# Editing a minibinder against hydroxyacylglutathione hydrolase

Target, hydroxyacylglutathione hydrolase: MSVKIVQFPCLQDNYGFLVRDEQSGAVAAIDAPDPHVILAQLTALGWTLSCVLTTHWHADHAGGNALLRDATGARIFGPREIARHSPLDVPVDDADEIMLGATRIQVLNTGGHTLEHVSYYLPSEDVVFVGDTLFALGCGRVFEGTFPQMWESLCRLMALPDRTDVYCAHEYTQANARFASRWAGAPHIERRFAEVAELRRRGVPTVPTQIGIEKATNPFLRVAELFPDMAPAAAFEKLRTAKDHFTG

Starting binder: MDEEDLNYEEYLKKQKEIWKKQYEHYLKLFKEGKIPEEAFKKYLKQYEEGTKKEEEIFEKFKKQ

Computed backbone of the complex, before any changes:
Amino acid sequence: MSVKIVQFPCLQDNYGFLVRDEQSGAVAAIDAPDPHVILAQLTALGWTLSCVLTTHWHADHAGGNALLRDATGARIFGPREIARHSPLDVPVDDADEIMLGATRIQVLNTGGHTLEHVSYYLPSEDVVFVGDTLFALGCGRVFEGTFPQMWESLCRLMALPDRTDVYCAHEYTQANARFASRWAGAPHIERRFAEVAELRRRGVPTVPTQIGIEKATNPFLRVAELFPDMAPAAAFEKLRTAKDHFTG
Amino acid sequence: MDEEDLNYEEYLKKQKEIWKKQYEHYLKLFKEGKIPEEAFKKYLKQYEEGTKKEEEIFEKFKKQ
Repeated sequence: MSVKIVQFPCLQDNYGFLVRDEQSGAVAAIDAPDPHVILAQLTALGWTLSCVLTTHWHADHAGGNALLRDATGARIFGPREIARHSPLDVPVDDADEIMLGATRIQVLNTGGHTLEHVSYYLPSEDVVFVGDTLFALGCGRVFEGTFPQMWESLCRLMALPDRTDVYCAHEYTQANARFASRWAGAPHIERRFAEVAELRRRGVPTVPTQIGIEKATNPFLRVAELFPDMAPAAAFEKLRTAKDHFTG
Repeated sequence: MDEEDLNYEEYLKKQKEIWKKQYEHYLKLFKEGKIPEEAFKKYLKQYEEGTKKEEEIFEKFKKQ
């Protein structure tokens, strides 16, 4: 890989991410959940922050942007929606490209959780940062968008190569597995649940995951299999609604 | 130890606390003369809109 990715806990269940282009030394943060933790990581690594790539406007993502910009001079990138809550130097849209030094980053519109949520894809590195659109064994709630919009966003992520590592913003996997276990399984899916339980018993992160793993085991990406008589977007809505009311 | 996003009241409380800390940080910098008045006014508008947006989302979700 021509980048180095550093993942660290932030807040109660968020992950923060720093990405360094190893050729130039340019550094991006993906979201700013806890600016003090991010600054401490930069200091410990001896890194200088070049930019922040923001996925959406929620406080546990965009909340640290102003402080990081003031402290480091980093430029803030993100969807236009964040400008109401955050400084924004470089607005981004679907299919835009960002250069982090020599590393190309492609912007994907993955709206649904928020209207203008974006993901950041590094095709040469087989890596995508998906914020709150996709989780290991789960997906984000549809707060501001529509169910068809969120389904379309998940389809965009599923279209990425199966080997693509997925960095999502929260450690929700064990709880997501509890809901996922209520649906038709297979030996490989049950094996994944056991693997997740063991990792979490040891306090080991379940992030990153992979597109191929999620396609094979995540019920939100298997809706056509689970509900073969429904249109996929309607099946997604059924499953997301069931999870929104799940208490177990 | 429930690691999911389904506790929306707790989620909203955490969002408000994060936004409040950012406001307090910016106010401090403004009072120390480190931020121009125009930048502080823009930030204050963003803070107020973010807080309002979170309340609107919570009220919509609470009705479900």

All structures and binding effects here are computer predictions, not measurements.

## K to R at position 60

What does arginine do in the binder's second helix? The variant ranks about the same, so the starting design remains the baseline. K60 has no consistent partner, and R60 only grazes the target's F143 and E144, apparently too lightly to matter.

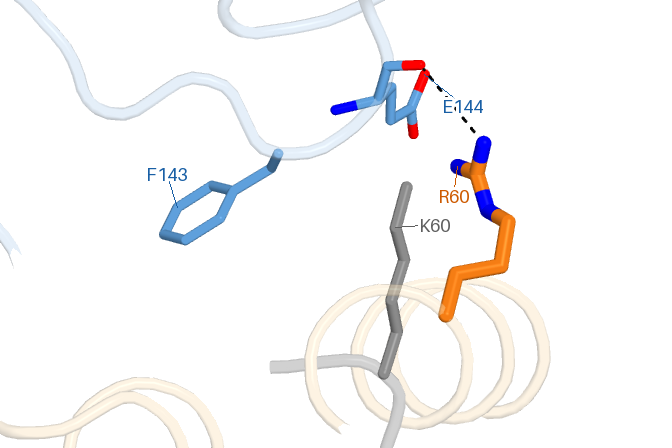
K to R at position 60 beside F143 and E144, with the old side chain gray, the new one orange and target residues blue. Here and below, any dashes link polar atoms that lie close in one sampled model; only those that persist from model to model count as bonds in the text.

## E to D at position 3, F to I at position 61

How do two smaller side chains fare? The rank holds steady, and neither edit is kept. Like E3, D3 rests against the target's Y172. It adds a hydrogen bond there but sits near the target's like-charged D13 and D60. I61 only brushes the target's F143, which F61 lies against.

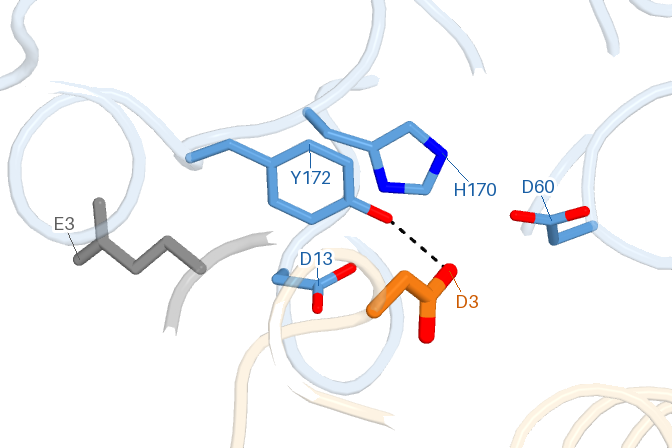
E to D at position 3 with the target's D13, D60, H170 and Y172, the old binder overlaid on the new pose.

## L to D at position 6, Q to W at position 22

What comes of adding an acid and a large ring? The variant ranks level with the baseline, which stays. D6 hydrogen-bonds through its backbone to the target's R141, which L6 only skims. W22 keeps Q22's contact with the target's G63 and spreads onto P35, H36 and L67. The extra contact brings no net gain.

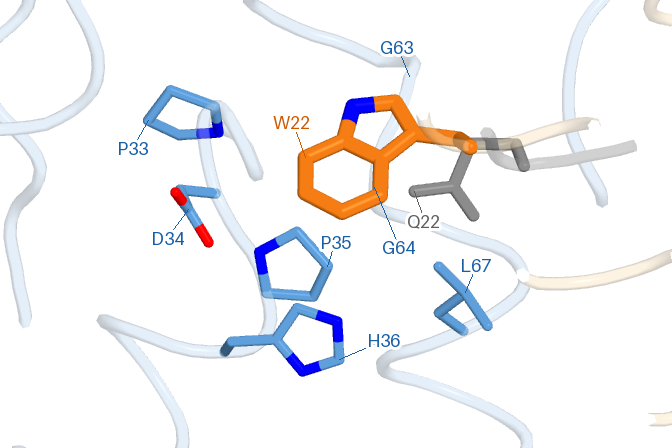
Q to W at position 22 among the target's P35, H36, G63 and L67.

## Q to R at position 46, E to R at position 49

Does a pair of arginines change the rank? Not appreciably, and both are dropped. Q46 lies along the target's R84, H85 and S86, hydrogen-bonding to the S86 backbone. R46 loses that bond and shifts to H85, S86 and P87. Position 49 touches the target's R84 with either charge.

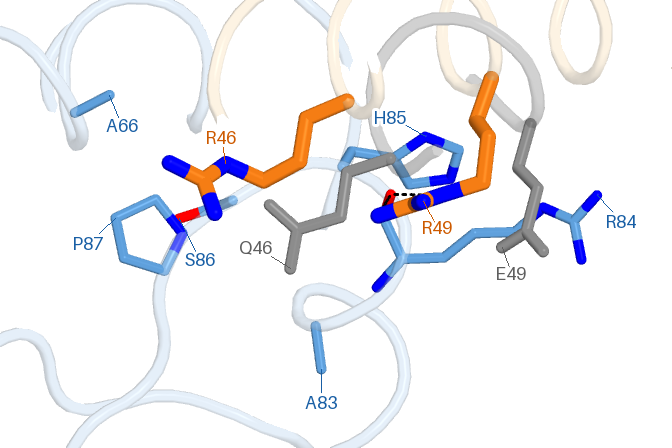
Q to R at position 46 and E to R at position 49 near the target's R84, H85, S86 and P87.

## H to I at position 25

How does a branched hydrocarbon compare with histidine? It ranks much the same, so H25 stays. Both touch the target's L67, and I25 also reaches the target's H36. The site seems to accept either.

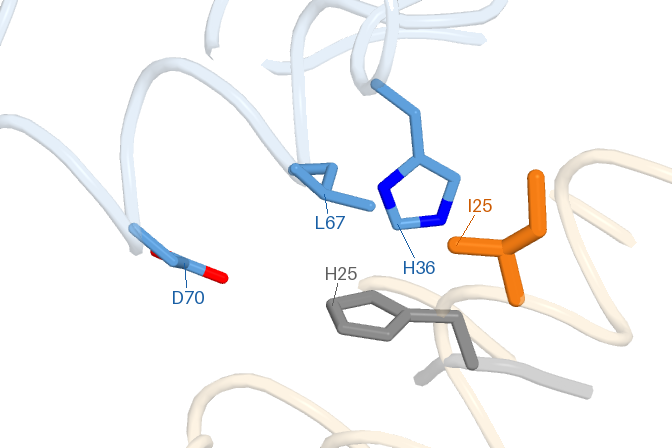
H to I at position 25 with the target's H36, L67 and D70.

## Y to K at position 26

What happens when lysine replaces this tyrosine? The variant ranks far lower and is discarded. Y26 lies against the target's A66 and D70, whereas the K26 binder cannot be placed reliably. Lysine might seem a natural partner for D70, but the ring's broad, rigid surface probably matters more than charge.

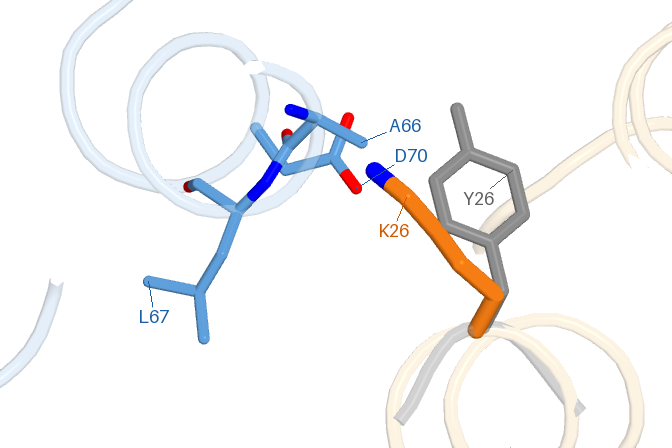
Y to K at position 26 near the target's A66, L67 and D70, the variant overlaid on the earlier pose.

## E to L at position 3, K to R at position 53

Where does this pair land? Level with the baseline, so neither edit carries forward. Position 3 moves from the target's Y172 to D13. R53 keeps K53's contact with the target's W57 and gains a salt bridge to E144, but remains near the positive R84.

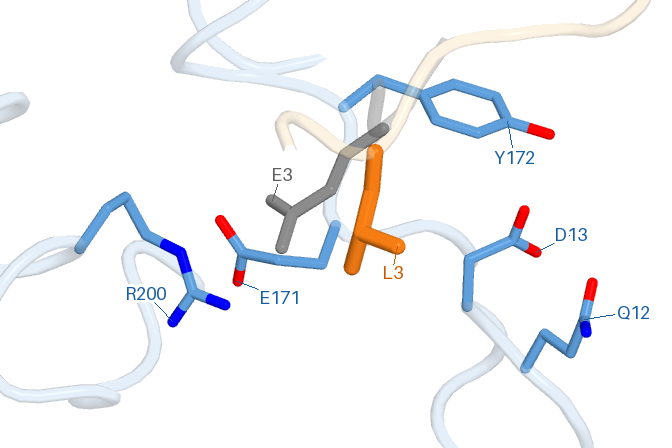
E to L at position 3 near the target's Q12, D13 and Y172.

## Y to N at position 8

What does a small amide do in place of a ring? The variant ranks higher and becomes the baseline. Y8 leans on the target's F143, while N8 hydrogen-bonds to the target's R141, whose donor groups suit an amide oxygen. Elsewhere, the binder's K53 is no longer close to the target's R84, and its G50 loses a backbone hydrogen bond to H85. The gain may reflect this resettling as well as the new bond.

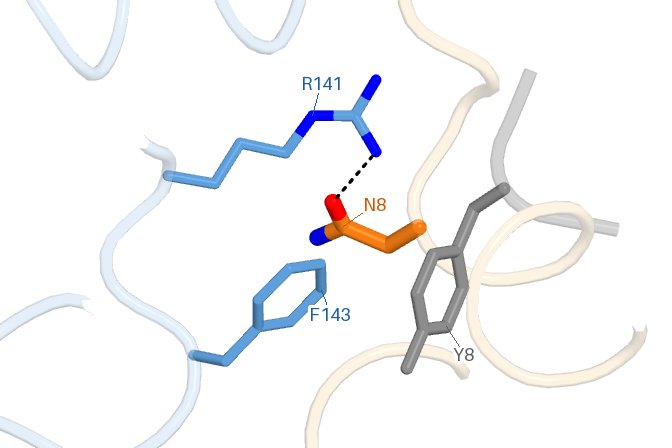
Y to N at position 8 beside the target's R141 and F143.

## E to D at position 4, F to S at position 61

Does trimming both ends of the binder matter? The rank barely moves, and the baseline stands. Position 4 stays against the target's A175 and switches its salt bridge from R178 to K243. S61 largely lets go of the target's F143, but the binder's F58 moves in, perhaps compensating.

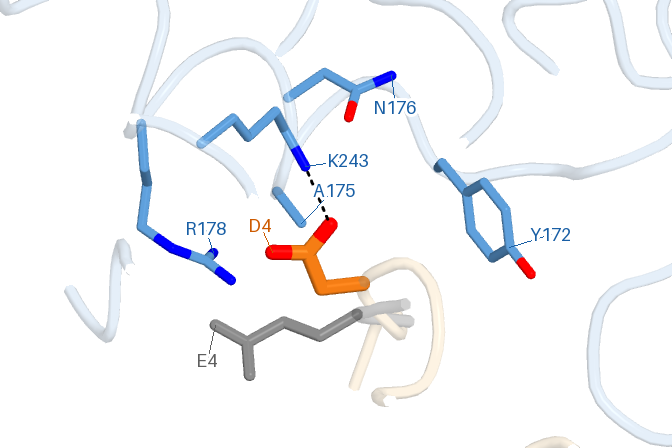
E to D at position 4 near the target's A175, R178 and K243.

## M to K at position 1, N to D at position 8

What follows from introducing these charges? The variant ranks lower, so M1 and N8 stay. Neither residue at position 1 holds a steady contact. D8 turns the hydrogen bond with the target's R141 into a salt bridge, while the binder's K53 again approaches the target's R84. That repulsion, or the cost of stripping water from an acid, could contribute, but the edits cannot be judged separately.

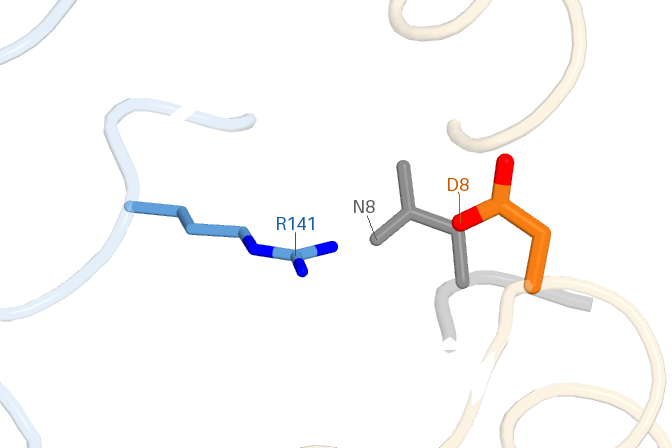
N to D at position 8 beside the target's R141, the old binder overlaid on the new pose.

## E to L at position 3, Q to R at position 46

How do these earlier edits behave together? They leave the rank essentially unchanged and are not kept. L3 trades E3's salt bridge with the target's R200 for contact with Q12 and D13. R46 gives up hydrogen bonds to the target's A83 and S86 backbone and lies along H85, S86 and P87. The pose shifts, and the binder's Y11 loses its hydrogen bond to the target's H58.

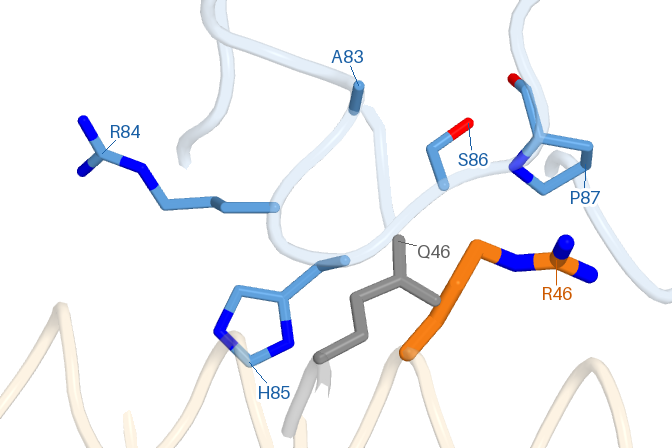
Q to R at position 46 along the target's A83 to P87.

## I to Y at position 18, G to H at position 50

What is the effect of a new ring on each helix? The variant ranks far lower and is set aside. In the baseline, I18 sits against the target's A59, and G50 skims R84 and H85. The variant has no dependable pose. Crowding is plausible, though either edit could be responsible.

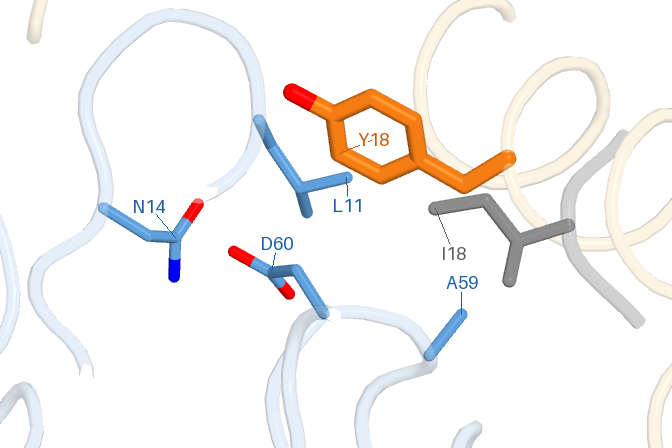
I to Y at position 18 near the target's L11, N14, A59 and D60.

## D to S at position 2, Q to R at position 46

And if this arginine is paired with a serine? The variant ranks far higher, and both edits enter the baseline. D2 has no steady contact, while S2 lightly meets the target's D13, Y172 and A175. The binder's M1 and E3 gain backbone hydrogen bonds to the target's Q12 and D13, respectively. R46 again trades backbone bonds for a place along the target's H85, S86 and P87.

Earlier variants with R46 rank no higher, so removing an acid near the target's D13 may be what lets the binder's tail settle. The serine is never tested alone, however.

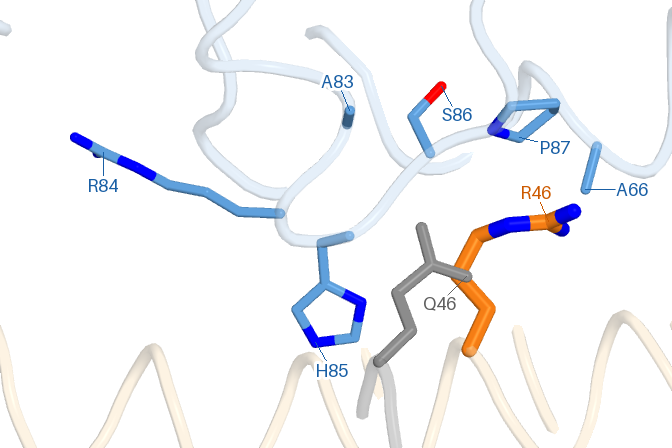
Q to R at position 46 with the target's R84, H85, S86 and P87.

## L to F at position 29, Y to F at position 47

How do two phenylalanines compare with the baseline? They rank higher, and both carry forward. L29 touches the target's L67, while F29 also covers H36, L39 and A71, a largely nonpolar patch suited to a broad ring. F47, lacking tyrosine's hydroxyl, settles against the target's H85, which Y47 only grazes. Either or both could supply the gain.

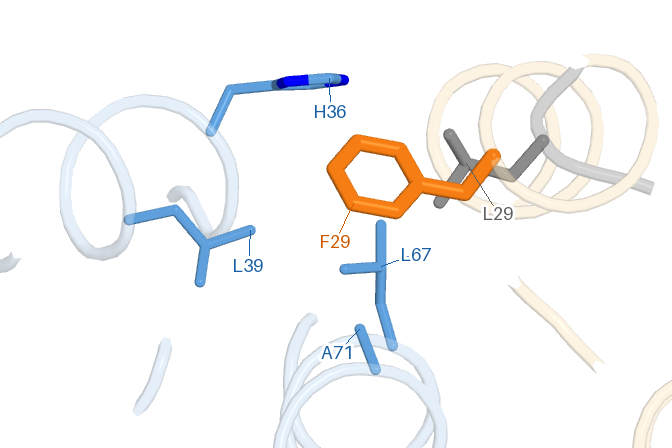
L to F at position 29 with the target's H36, L39, L67 and A71.

## S to I at position 2, Y to Q at position 11

What do isoleucine and glutamine bring here? The variant ranks lower, and the baseline is retained. I2 loses serine's light contacts. Y11 hydrogen-bonds to the target's H58 and nestles against H58 and F143, while Q11 holds neither. The binder's D5 and K14 also lose their links to the target's R178 and Q12. Losing the ring is a likely cost, though its share is unknown.

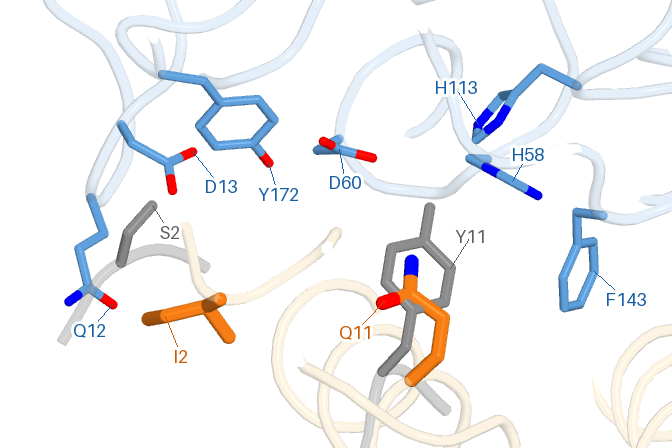
Y to Q at position 11 and S to I at position 2 near the target's D13, H58, F143 and Y172.

## Q to A at position 22, Y to E at position 43

How does the binder take an alanine and a glutamate? It ranks lower, so both are rejected. A22 still touches the target's G63 but cannot make Q22's hydrogen bonds to the P33 and A59 backbone. E43 keeps Y43's contact with the target's A66 and adds P87, putting a charge against nonpolar residues. Either change could hurt, and nearby contacts with the target's L39, D70 and A71 slip too.

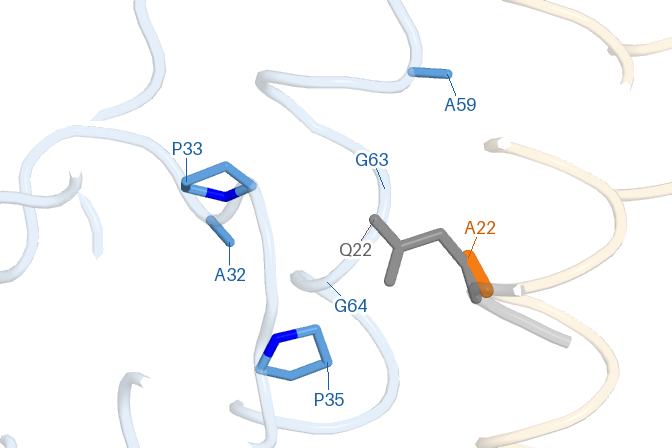
Q to A at position 22 near the target's P33, A59 and G63.

## Q to H at position 22

What does histidine do at the same site? The variant ranks about even, and Q22 stays. H22 keeps the contact with the target's G63 and the hydrogen bond to the A59 backbone, exchanging the P33 bond for one to the G63 backbone. Similar bonding probably explains the tie.

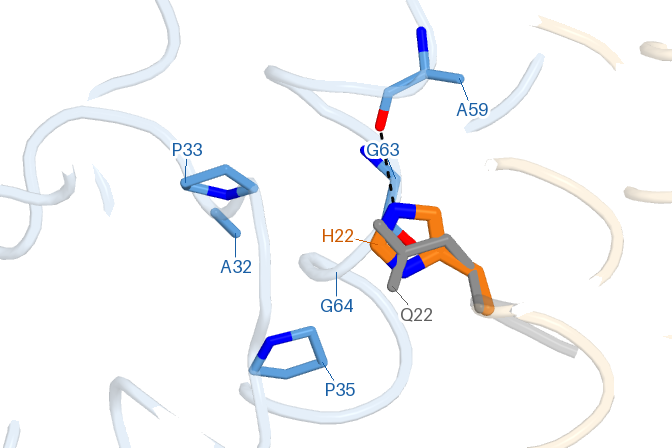
Q to H at position 22 with the target's P33, A59 and G63.

## The resulting binder

The best design carries S2, N8, F29, R46 and F47. It ranks far higher than the start, with a confidently predicted interface.

Final sequence: MSEEDLNNEEYLKKQKEIWKKQYEHYLKFFKEGKIPEEAFKKYLKRFEEGTKKEEEIFEKFKKQ

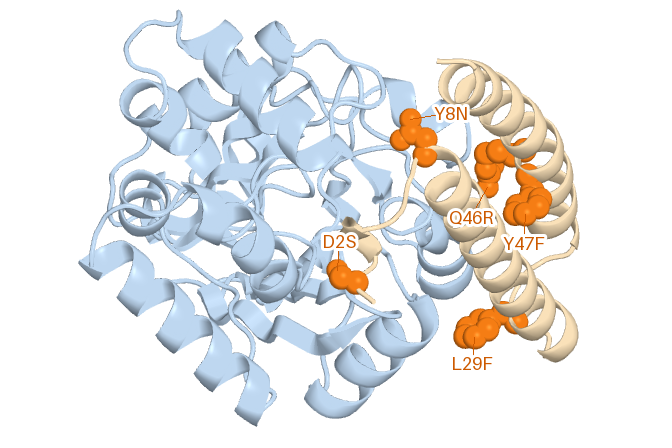
The whole final complex, target pale blue and binder pale orange, with side chains changed from the start as orange spheres.

## What this target wants

The predictions favor aromatic rings on the binder's first helix: Y26 against the target's A66, L67 and D70, F29 on the neighboring nonpolar patch, and Y11 at H58 and F143. Y26 has the clearest evidence, since the others change only in paired edits. The binder's Q15, I18, W19 and Q22 cover the target around A59 to G63, with position 22 also accepting histidine or tryptophan.

On the second helix, the favored design sets Y43 against the target's A66, and R46 and F47 against H85. Positions 60 and 61 look tolerant. Near the binder's N-terminus, the predictions favor small, neutral polar residues, S2 and N8, although in the final model it is the backbone of the binder's E4 and L6 that bonds to the target's R141.

For predicted binding, avoid lysine at 26 and added bulk at 18 and 50 together. Be wary of the pairs K1 with D8, I2 with Q11, and A22 with E43, and do not assume that an extra salt bridge will raise the rank.